# Nanobody replacements against a Cytophagales FeS-binding protein

A tyrosine sat on a helix of the target, an FeS-binding protein from Cytophagales, offering a binder both an aromatic ring and a hydroxyl group. Acidic, basic and aliphatic residues surrounded it. The binder was a 122-residue nanobody, and a script chose replacements to try on the best design so far, called the parent here. All structures and binding outcomes below were predicted by computer, and none came from an experiment.

Target sequence (possibly one domain of the protein): MENKNLRIRINLDRSFHADDLKLRYTLVDTIEDRGIGEVWEEGMGDGYLELNVELDYSEEKVQEINSILASLGLKESTELFLEELE

Starting nanobody: QVQLVETGGGLVQAGGSLRLSCAASGNISSFFRLGWYRQAPGKQRELVAAIYGVDITSYADSVQGRFTISRDNAKNAVYLQMNSLTPEDTAVYFCNARDTYFGLSSRAEQYWGQGTQVTVSS

The predicted pose of the binder on its target:
Amino acid sequence: MENKNLRIRINLDRSFHADDLKLRYTLVDTIEDRGIGEVWEEGMGDGYLELNVELDYSEEKVQEINSILASLGLKESTELFLEELE
Amino acid sequence: QVQLVETGGGLVQAGGSLRLSCAASGNISSFFRLGWYRQAPGKQRELVAAIYGVDITSYADSVQGRFTISRDNAKNAVYLQMNSLTPEDTAVYFCNARDTYFGLSSRAEQYWGQGTQVTVSS
């Protein structure tokens, strides 16, 4: 098991709305409440939301994140990038 | 500004069930996260269960499969159904809500109830 960064990029295919903040907060809290990892950076730009999660990597944790994204209707709009910590 | 009041605690024998209720003075549909925490004597407060909408939930490992969080927006209430109780579940249980409406920070606003005692006898 290895400590890594998981970058989660959510493409909204539209301009950002204030209600999208609730989406980001739900993701952050669910990830931390379930012990998947620690969210250390949150961002957004034109048409996207992004999270950076420090976690002890396993396929099970990625599958759980995918399940959360699916529950929010976001699985097909989200890209996951697994990155080494420096 | 928002008040949360827990009810339904009490004394129960091991193996029994309790249902906790949390009544809110504000509209609970505006909160992005509603939850139950507990604190046993000499221990830190810990998350028991959280709900983030109609169908997303999280549970502590020690209660998974025994406890169920739910909400009823029409009654403006949050519930915790607790089954198969053991003495290790003995604690004060607190209702918690998180909201972004009233803060400058995305995570600034939390509201807590006063707590309700649950005692599970062996």
């Amino acid at each position: 098991m290895e400590n890594k960064n998981l970058r989660i990029r959510i493409n909204l295919d539209r301009s950002f709305h204030a209600d999208d903040l609730k989406l980001r907060y739900t993701l952050v809290d669910t990830i931390e409440d379930r012990g998947i990892g620690e969210v250390w950076e949150e961002g957004m730009g034109d048409g996207y939301l992004e999270l950076n999660v420090e976690l002890d990597y396993s396929e099970e944790k990625v599958q759980e994140i995918n399940s959360i994204l699916a529950s929010l209707g976001l699985k097909e709009s989200t890209e996951l990038f697994l990155e080494e910590l420096e | 500004q928002v008040q949360l009041v827990e009810t339904g605690g009490g004394l129960v024998q091991a193996g029994g069930s309790l249902r906790l209720s949390c009544a809110a003075s504000g509209n609970i549909s505006s909160f992005f996260r509603l939850g139950w925490y507990r604190q046993a004597p000499g221990k830190q407060r810990e998350l028991v269960a959280a709900i983030y909408g109609v169908d997303i939930t999280s549970y502590a490992d020690s209660v998974q499969g025994r406890f169920t969080i739910s909400r009823d927006n029409a009654k403006n209430a949050v519930y915790l159904q607790m089954n198969s109780l053991t003495p290790e579940d003995t604690a004060v249980y607190f209702c918690n809500a998180r909201d972004t409406y009233f803060g400058l920070s995305s995570r600034a606003e939390q509201y807590w109830g006063q707590g309700t005692q649950v005692t599970v006898s062996s």

Numbering runs sequentially along each chain and follows no antibody scheme. In the starting model, the nanobody's Phe32 and Thr100 rested on that tyrosine, target Tyr25. Its Arg33 and Arg98 formed salt bridges with target Asp29, and Arg33 also paired with Asp33. CDR2 covered target Thr26, Thr30, Arg34, Ser71 and Leu72, while framework Leu47 lay against target Asp33.

## Arginine in place of Tyr52, asparagine in place of Arg107

With arginine in place of Tyr52 and asparagine in place of Arg107, the mutant scored far below the starting design. Tyr52, in CDR2, had lain across target Thr26, Asp29 and Thr30 and hydrogen-bonded to Asp33, whereas Arg107 in CDR3 had no lasting contact. The mutant could not be placed reliably on the target. Losing the ring was the likelier cause, although the paired replacements left that unproven.

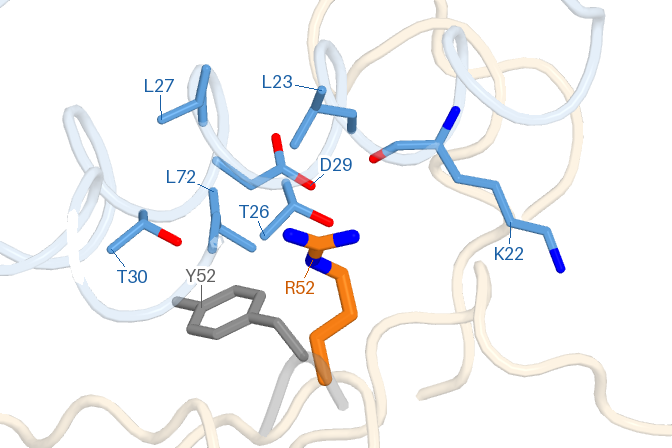
Arginine in place of Tyr52, overlaid on the earlier pose near target Thr26, Asp29 and Thr30, with the old side chain gray, the new one orange and target residues blue. Only one of the repeated predictions is pictured each time, with dashes for its possible hydrogen bonds; the description keeps to bonds found in a majority of the models.

## Lysine in place of Arg98

Lysine in place of Arg98 strengthened the modelled interaction, and this mutant became the parent. The CDR3 residue kept its salt bridge to target Asp29. Further along the loop, the Gly103 backbone gained a hydrogen bond to target Tyr25, and Ser105 settled against Val28. The slimmer cation may have let the loop seat better while still satisfying the acid.

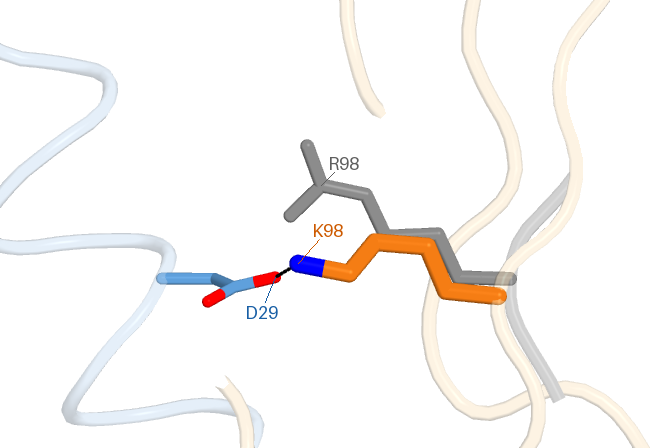
Lysine in place of Arg98, beside target Asp29.

## Leucine in place of Phe32, glycine in place of Leu104

Combining leucine in place of Phe32 with glycine in place of Leu104 made the modelled interaction much weaker. Phe32 in CDR1 had touched target Tyr25 and Asp29, and Leu104 in CDR3 had touched Glu42. No dependable binding geometry emerged. Either the missing flat ring or a looser CDR3 could have been responsible.

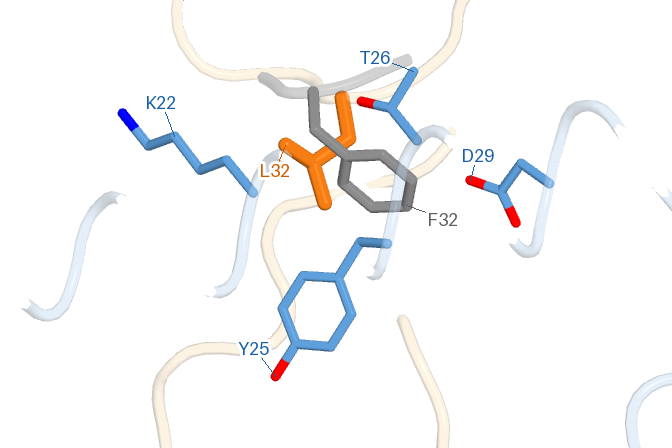
Leucine in place of Phe32, with target Lys22, Tyr25, Thr26 and Asp29.

## Valine in place of Leu104

Valine in place of Leu104 scored about level with the parent and was not kept. Like leucine, it leaned on target Glu42, and its backbone also hydrogen-bonded to Tyr25. The extra bond brought no evident gain, and the position seemed tolerant of a shorter aliphatic side chain.

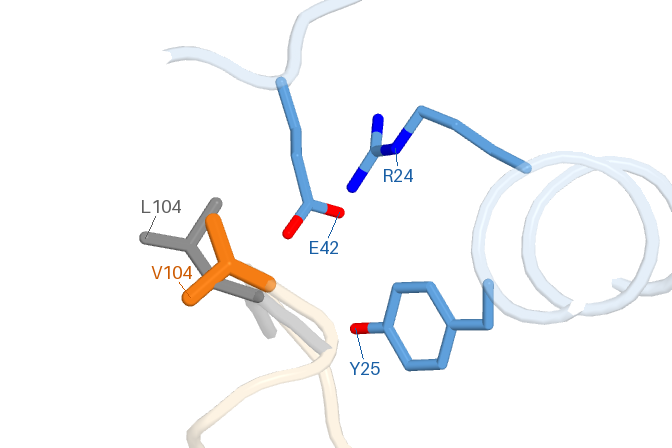
Valine in place of Leu104, near target Arg24, Tyr25 and Glu42.

## Glycine in place of Ser105

The modelled interaction weakened with glycine in place of Ser105. This CDR3 serine had nestled against target Tyr25 and Val28 and bonded to Glu42 through both backbone and side chain. Glycine only grazed Val28, Asp29 and Glu32. Other contacts rearranged, and the nanobody's Arg33 lost its salt bridge to Asp29. The hydroxyl had probably helped fasten the loop to the target's strand.

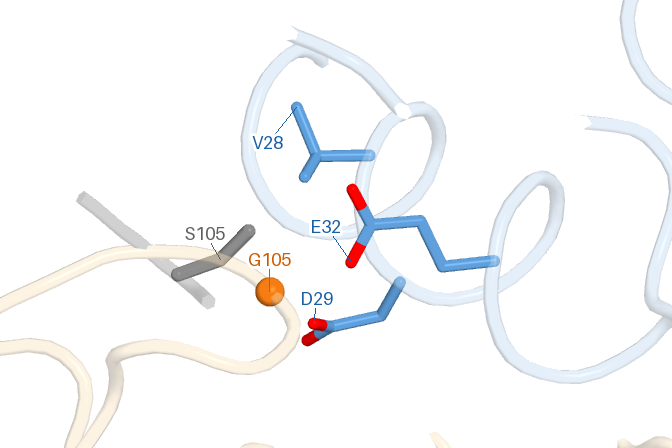
Glycine in place of Ser105, with the old binder overlaid on the new pose near target Val28, Asp29 and Glu32.

## Tyrosine in place of Gly103

Tyrosine in place of Gly103 dropped the mutant far below the parent. The glycine backbone had hydrogen-bonded to target Tyr25, but the mutant had no trustworthy placement. A bulky ring may have crowded the turn, or the loop may have needed backbone angles that glycine adopts most easily.

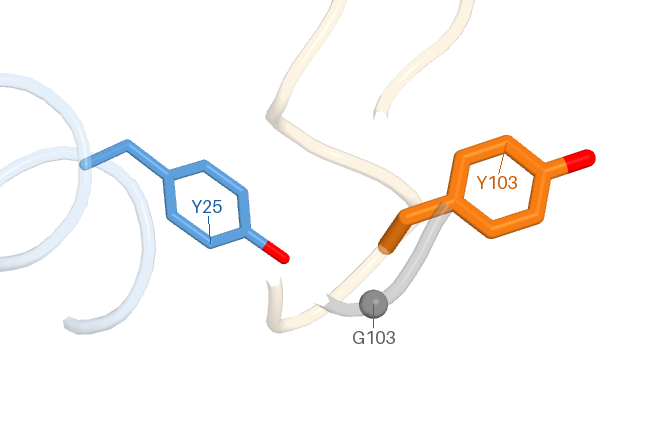
Tyrosine in place of Gly103, overlaid on the earlier pose beside target Tyr25.

## Tyrosine in place of Phe32, threonine in place of Ser58

A mutant with tyrosine in place of Phe32 and threonine in place of Ser58 scored above the parent, and both replacements were carried forward. Tyr32 retained the contacts with target Tyr25 and Asp29, extended them to Lys22 and Thr26, and hydrogen-bonded to Asp29. Thr58 in CDR2 preserved the bond to target Arg34 and added packing against Asp33 and Arg34.

The nanobody's Ser106 gained a backbone bond to Tyr25 as Gly103 lost its own, Ser105 left Val28, and Arg33 gave up its bridge to Asp29. Each replacement had added a small group while preserving existing chemistry, and their shares of the gain could not be separated.

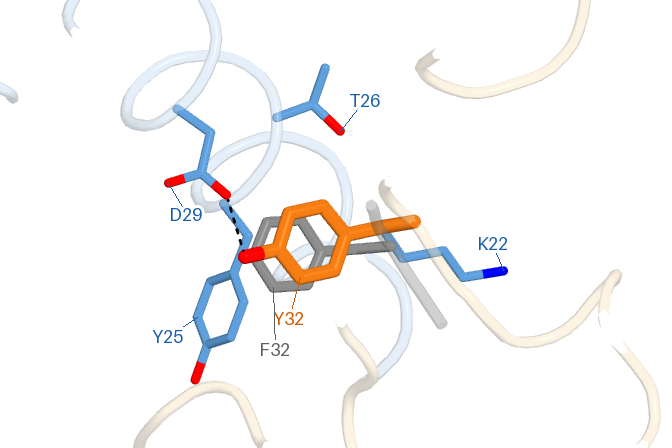
Tyrosine in place of Phe32, among target Lys22, Tyr25, Thr26 and Asp29.

## Tyrosine in place of Ser30, arginine in place of Ile56

Tyrosine in place of Ser30, together with arginine in place of Ile56, left the modelled interaction far weaker. Ser30 in CDR1 had only brushed target Lys22, while Ile56 in CDR2 had sat on Ser71 and Leu72. The prediction settled on no convincing arrangement. A cation plausibly suited that leucine and the nearby target Arg34 poorly, though the added tyrosine could also have interfered.

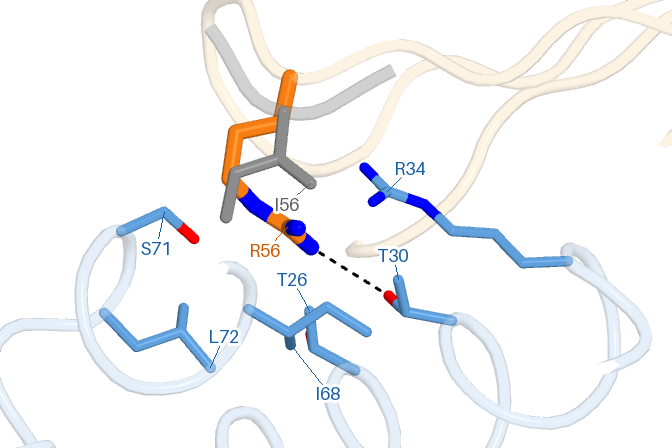
Arginine in place of Ile56, near target Arg34, Ile68, Ser71 and Leu72.

## Valine in place of Thr100

With valine in place of Thr100, the modelled interaction grew stronger, giving a new parent. Threonine had contacted only target Tyr25, whereas valine also reached Leu21 and Lys22. The swap traded a hydroxyl for a methyl at nearly constant size. That likely suited a CDR3 position facing a leucine, a ring and the hydrocarbon stem of a lysine.

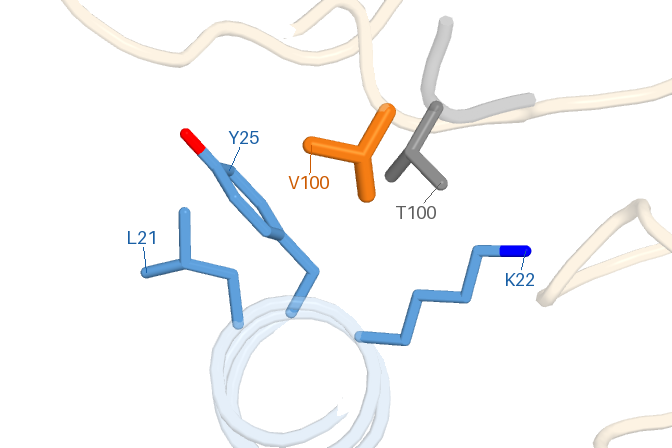
Valine in place of Thr100, against target Leu21, Lys22 and Tyr25.

## Alanine in place of Tyr32, serine in place of Arg33

The mutant carrying alanine in place of Tyr32 and serine in place of Arg33 scored well below the parent, by a large margin. Tyr32 had spanned target Lys22, Tyr25, Thr26 and Asp29, and Arg33 had touched Asp29 and paired with Asp33. Without them, no reliable complex was predicted. CDR1 had lost a broad ring and a complementary charge at once, so the cost of each remained unknown.

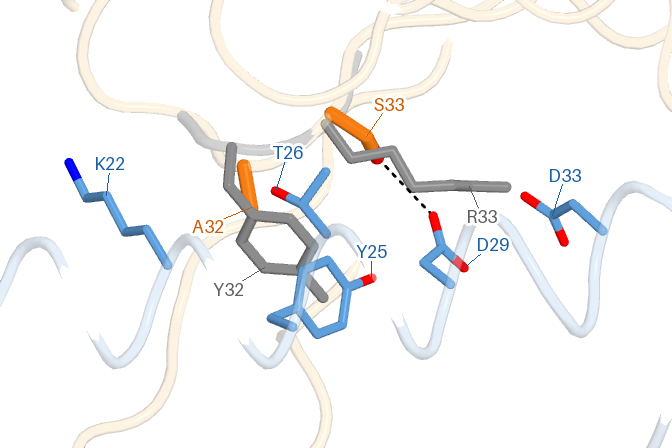
Alanine in place of Tyr32 and serine in place of Arg33, near target Tyr25, Asp29 and Asp33.

## Serine in place of Asp99, phenylalanine in place of Val100

Serine in place of Asp99 plus phenylalanine in place of Val100 weakened the modelled interaction. Asp99 in CDR3 had formed a salt bridge with target Lys22, and serine held no steady contact. Phe100 touched the same Leu21, Lys22 and Tyr25 as valine, so its bulk reached no new partners. The nanobody's Ser30 also lost a backbone bond to Lys22. Poorer engagement of that lysine was a plausible explanation, but the ring may have contributed.

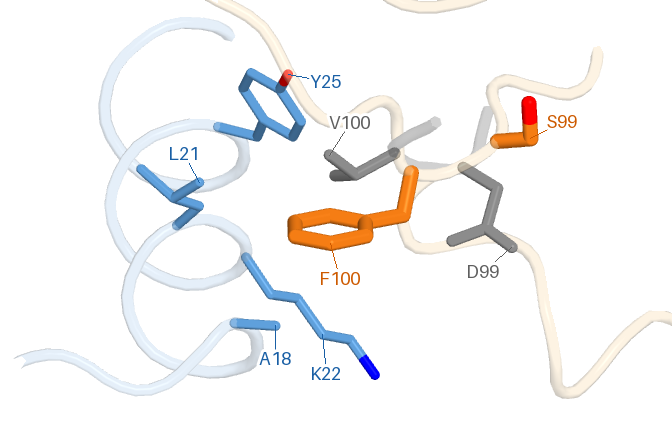
Serine in place of Asp99 and phenylalanine in place of Val100, near target Leu21, Lys22 and Tyr25.

## Glycine in place of Phe102, arginine in place of Leu104

Glycine in place of Phe102 and arginine in place of Leu104 lifted the mutant above the parent, and both stayed. Phe102 had rested on target Ala18 and Leu21, while Leu104 had by then no stable contact. Now the backbones of Gly102 and Arg104 hydrogen-bonded to target Tyr25, and Arg104 lay against Glu42, though without a salt bridge.

The nanobody's Gly103 gained a backbone bond to target Arg24, and Ser105 packed against Tyr25 and Val28. Adjacent glycines may have let CDR3 wrap more closely around the helix, although neither replacement was tested alone.

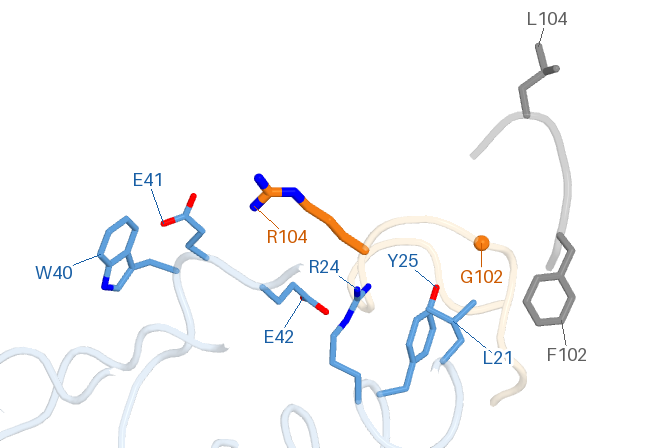
Glycine in place of Phe102 and arginine in place of Leu104, with the old binder overlaid on the new pose near target Arg24, Tyr25 and Glu42.

## Glutamate in place of Tyr52, isoleucine in place of Gly102

The modelled interaction became far weaker with glutamate in place of Tyr52 and isoleucine in place of Gly102. The nanobody shifted on the target. Glu52 left the tyrosine's site around target Thr26, Asp29, Thr30 and Asp33, instead touching Leu21, pairing with Arg24 and bonding to Tyr25. Ile102 lost the bond to Tyr25, Gly103 lost Arg24, and Tyr32 slipped off Lys22 and Thr26. Repulsion from the two aspartates may have driven the move, and the new salt bridge did not compensate.

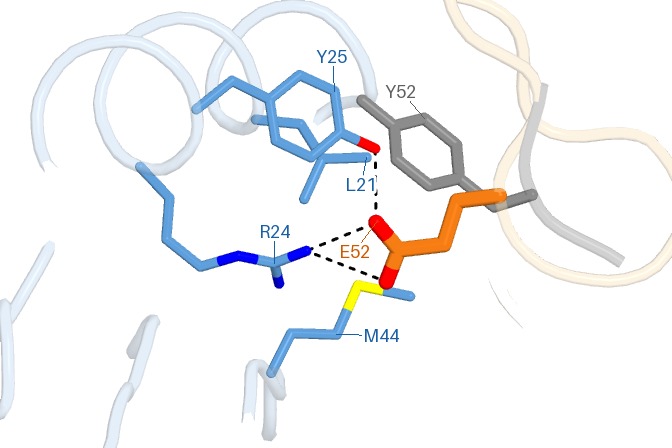
Glutamate in place of Tyr52, with the old binder overlaid on the new pose near target Leu21, Arg24 and Tyr25.

## Asparagine in place of Gly103

Asparagine in place of Gly103 scored below the parent. The backbone bond to target Arg24 disappeared, and asparagine found no steady substitute. Its neighbours suffered too, with Gly102 and Ser105 losing contacts to target Tyr25 and Arg104 leaving Glu42. As with tyrosine here, a side chain appeared to disturb the loop's shape.

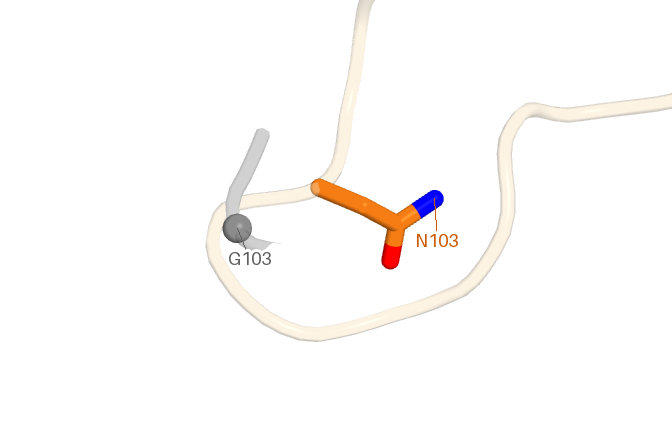
Asparagine in place of Gly103, with the old binder overlaid on the new pose and no target residue close enough to draw.

## Serine in place of Gly102 and of Gly103

Putting serine in place of both Gly102 and Gly103 gave a weaker modelled interaction. The glycines' backbone bonds to target Tyr25 and Arg24 vanished, and neither serine made a lasting contact. Arg104 also let go of Tyr25 and Glu42, and Ser105 no longer packed on Tyr25. Even small side chains seemed to hinder this turn, although one serine alone might have accounted for the loss.

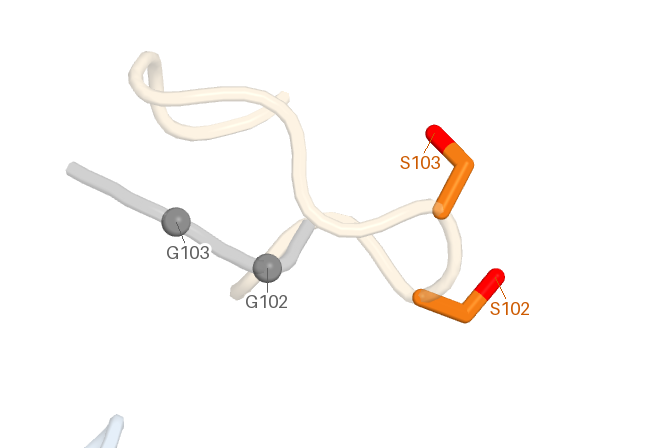
Serine in place of Gly102 and Gly103, with the old binder overlaid on the new pose and no target residue within drawing range.

## Aspartate in place of Ser30, isoleucine in place of Gly53

Aspartate in place of Ser30 with isoleucine in place of Gly53 strengthened the modelled interaction, and both were kept. Asp30 maintained the backbone bond to target Lys22 without forming a salt bridge. Gly53 in CDR2 had made no consistent contact, whereas isoleucine fitted against target Leu23, Thr26 and Leu72. Covering that largely nonpolar patch looked like the main benefit, though an acid near Lys22 may also have helped.

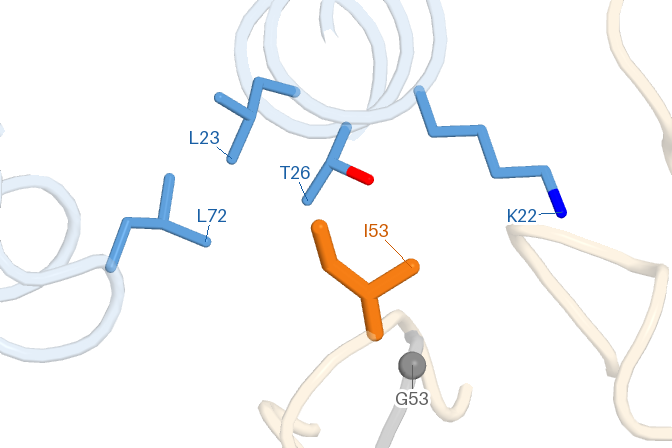
Isoleucine in place of Gly53, with target Lys22, Leu23, Thr26 and Leu72.

## What this target wanted from a binder

That last mutant was the best overall. It scored far above the starting design, with a confidently predicted interface.

Final nanobody: QVQLVETGGGLVQAGGSLRLSCAASGNISDFYRLGWYRQAPGKQRELVAAIYIVDITTYADSVQGRFTISRDNAKNAVYLQMNSLTPEDTAVYFCNAKDVYGGRSSRAEQYWGQGTQVTVSS

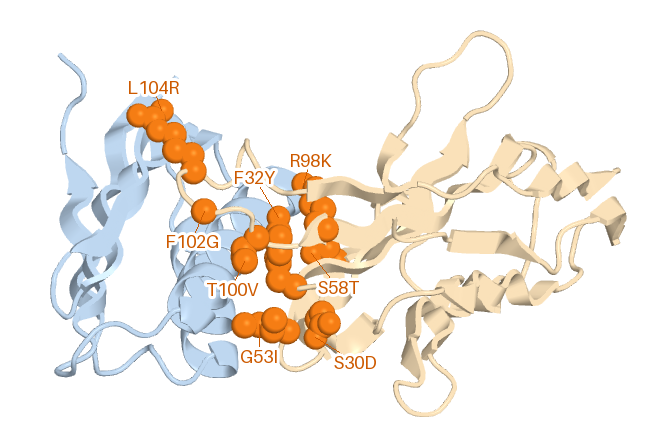
The final complex, with the target pale blue, the binder pale orange and side chains that differ from the start as orange spheres.

Along the target helix, the predictions favored tyrosines at nanobody positions 32 and 52, covering the surface while hydrogen-bonding to target Asp29 and Asp33. Arg33, which bridged both acids in the final model, and Lys98 supplied complementary charge. Thr58 engaged target Arg34. Aliphatic side chains suited the nonpolar patches, with Val100 beside target Leu21 and Tyr25, and Ile53 and Ile56 around Leu72.

In CDR3, the predictions favored glycines at 102 and 103, whose backbones bonded to target Tyr25 and Arg24, and a serine at 105 to hold Glu42. Position 104 accommodated leucine, valine or arginine.

The clearest things to avoid were a side chain at 103 and removal of the hydroxyl at 105. Mutants that stripped the ring from 32, put a charge at 52 or 56, or removed Asp99 also had weaker predicted binding, though each carried a second replacement that could have shared the blame.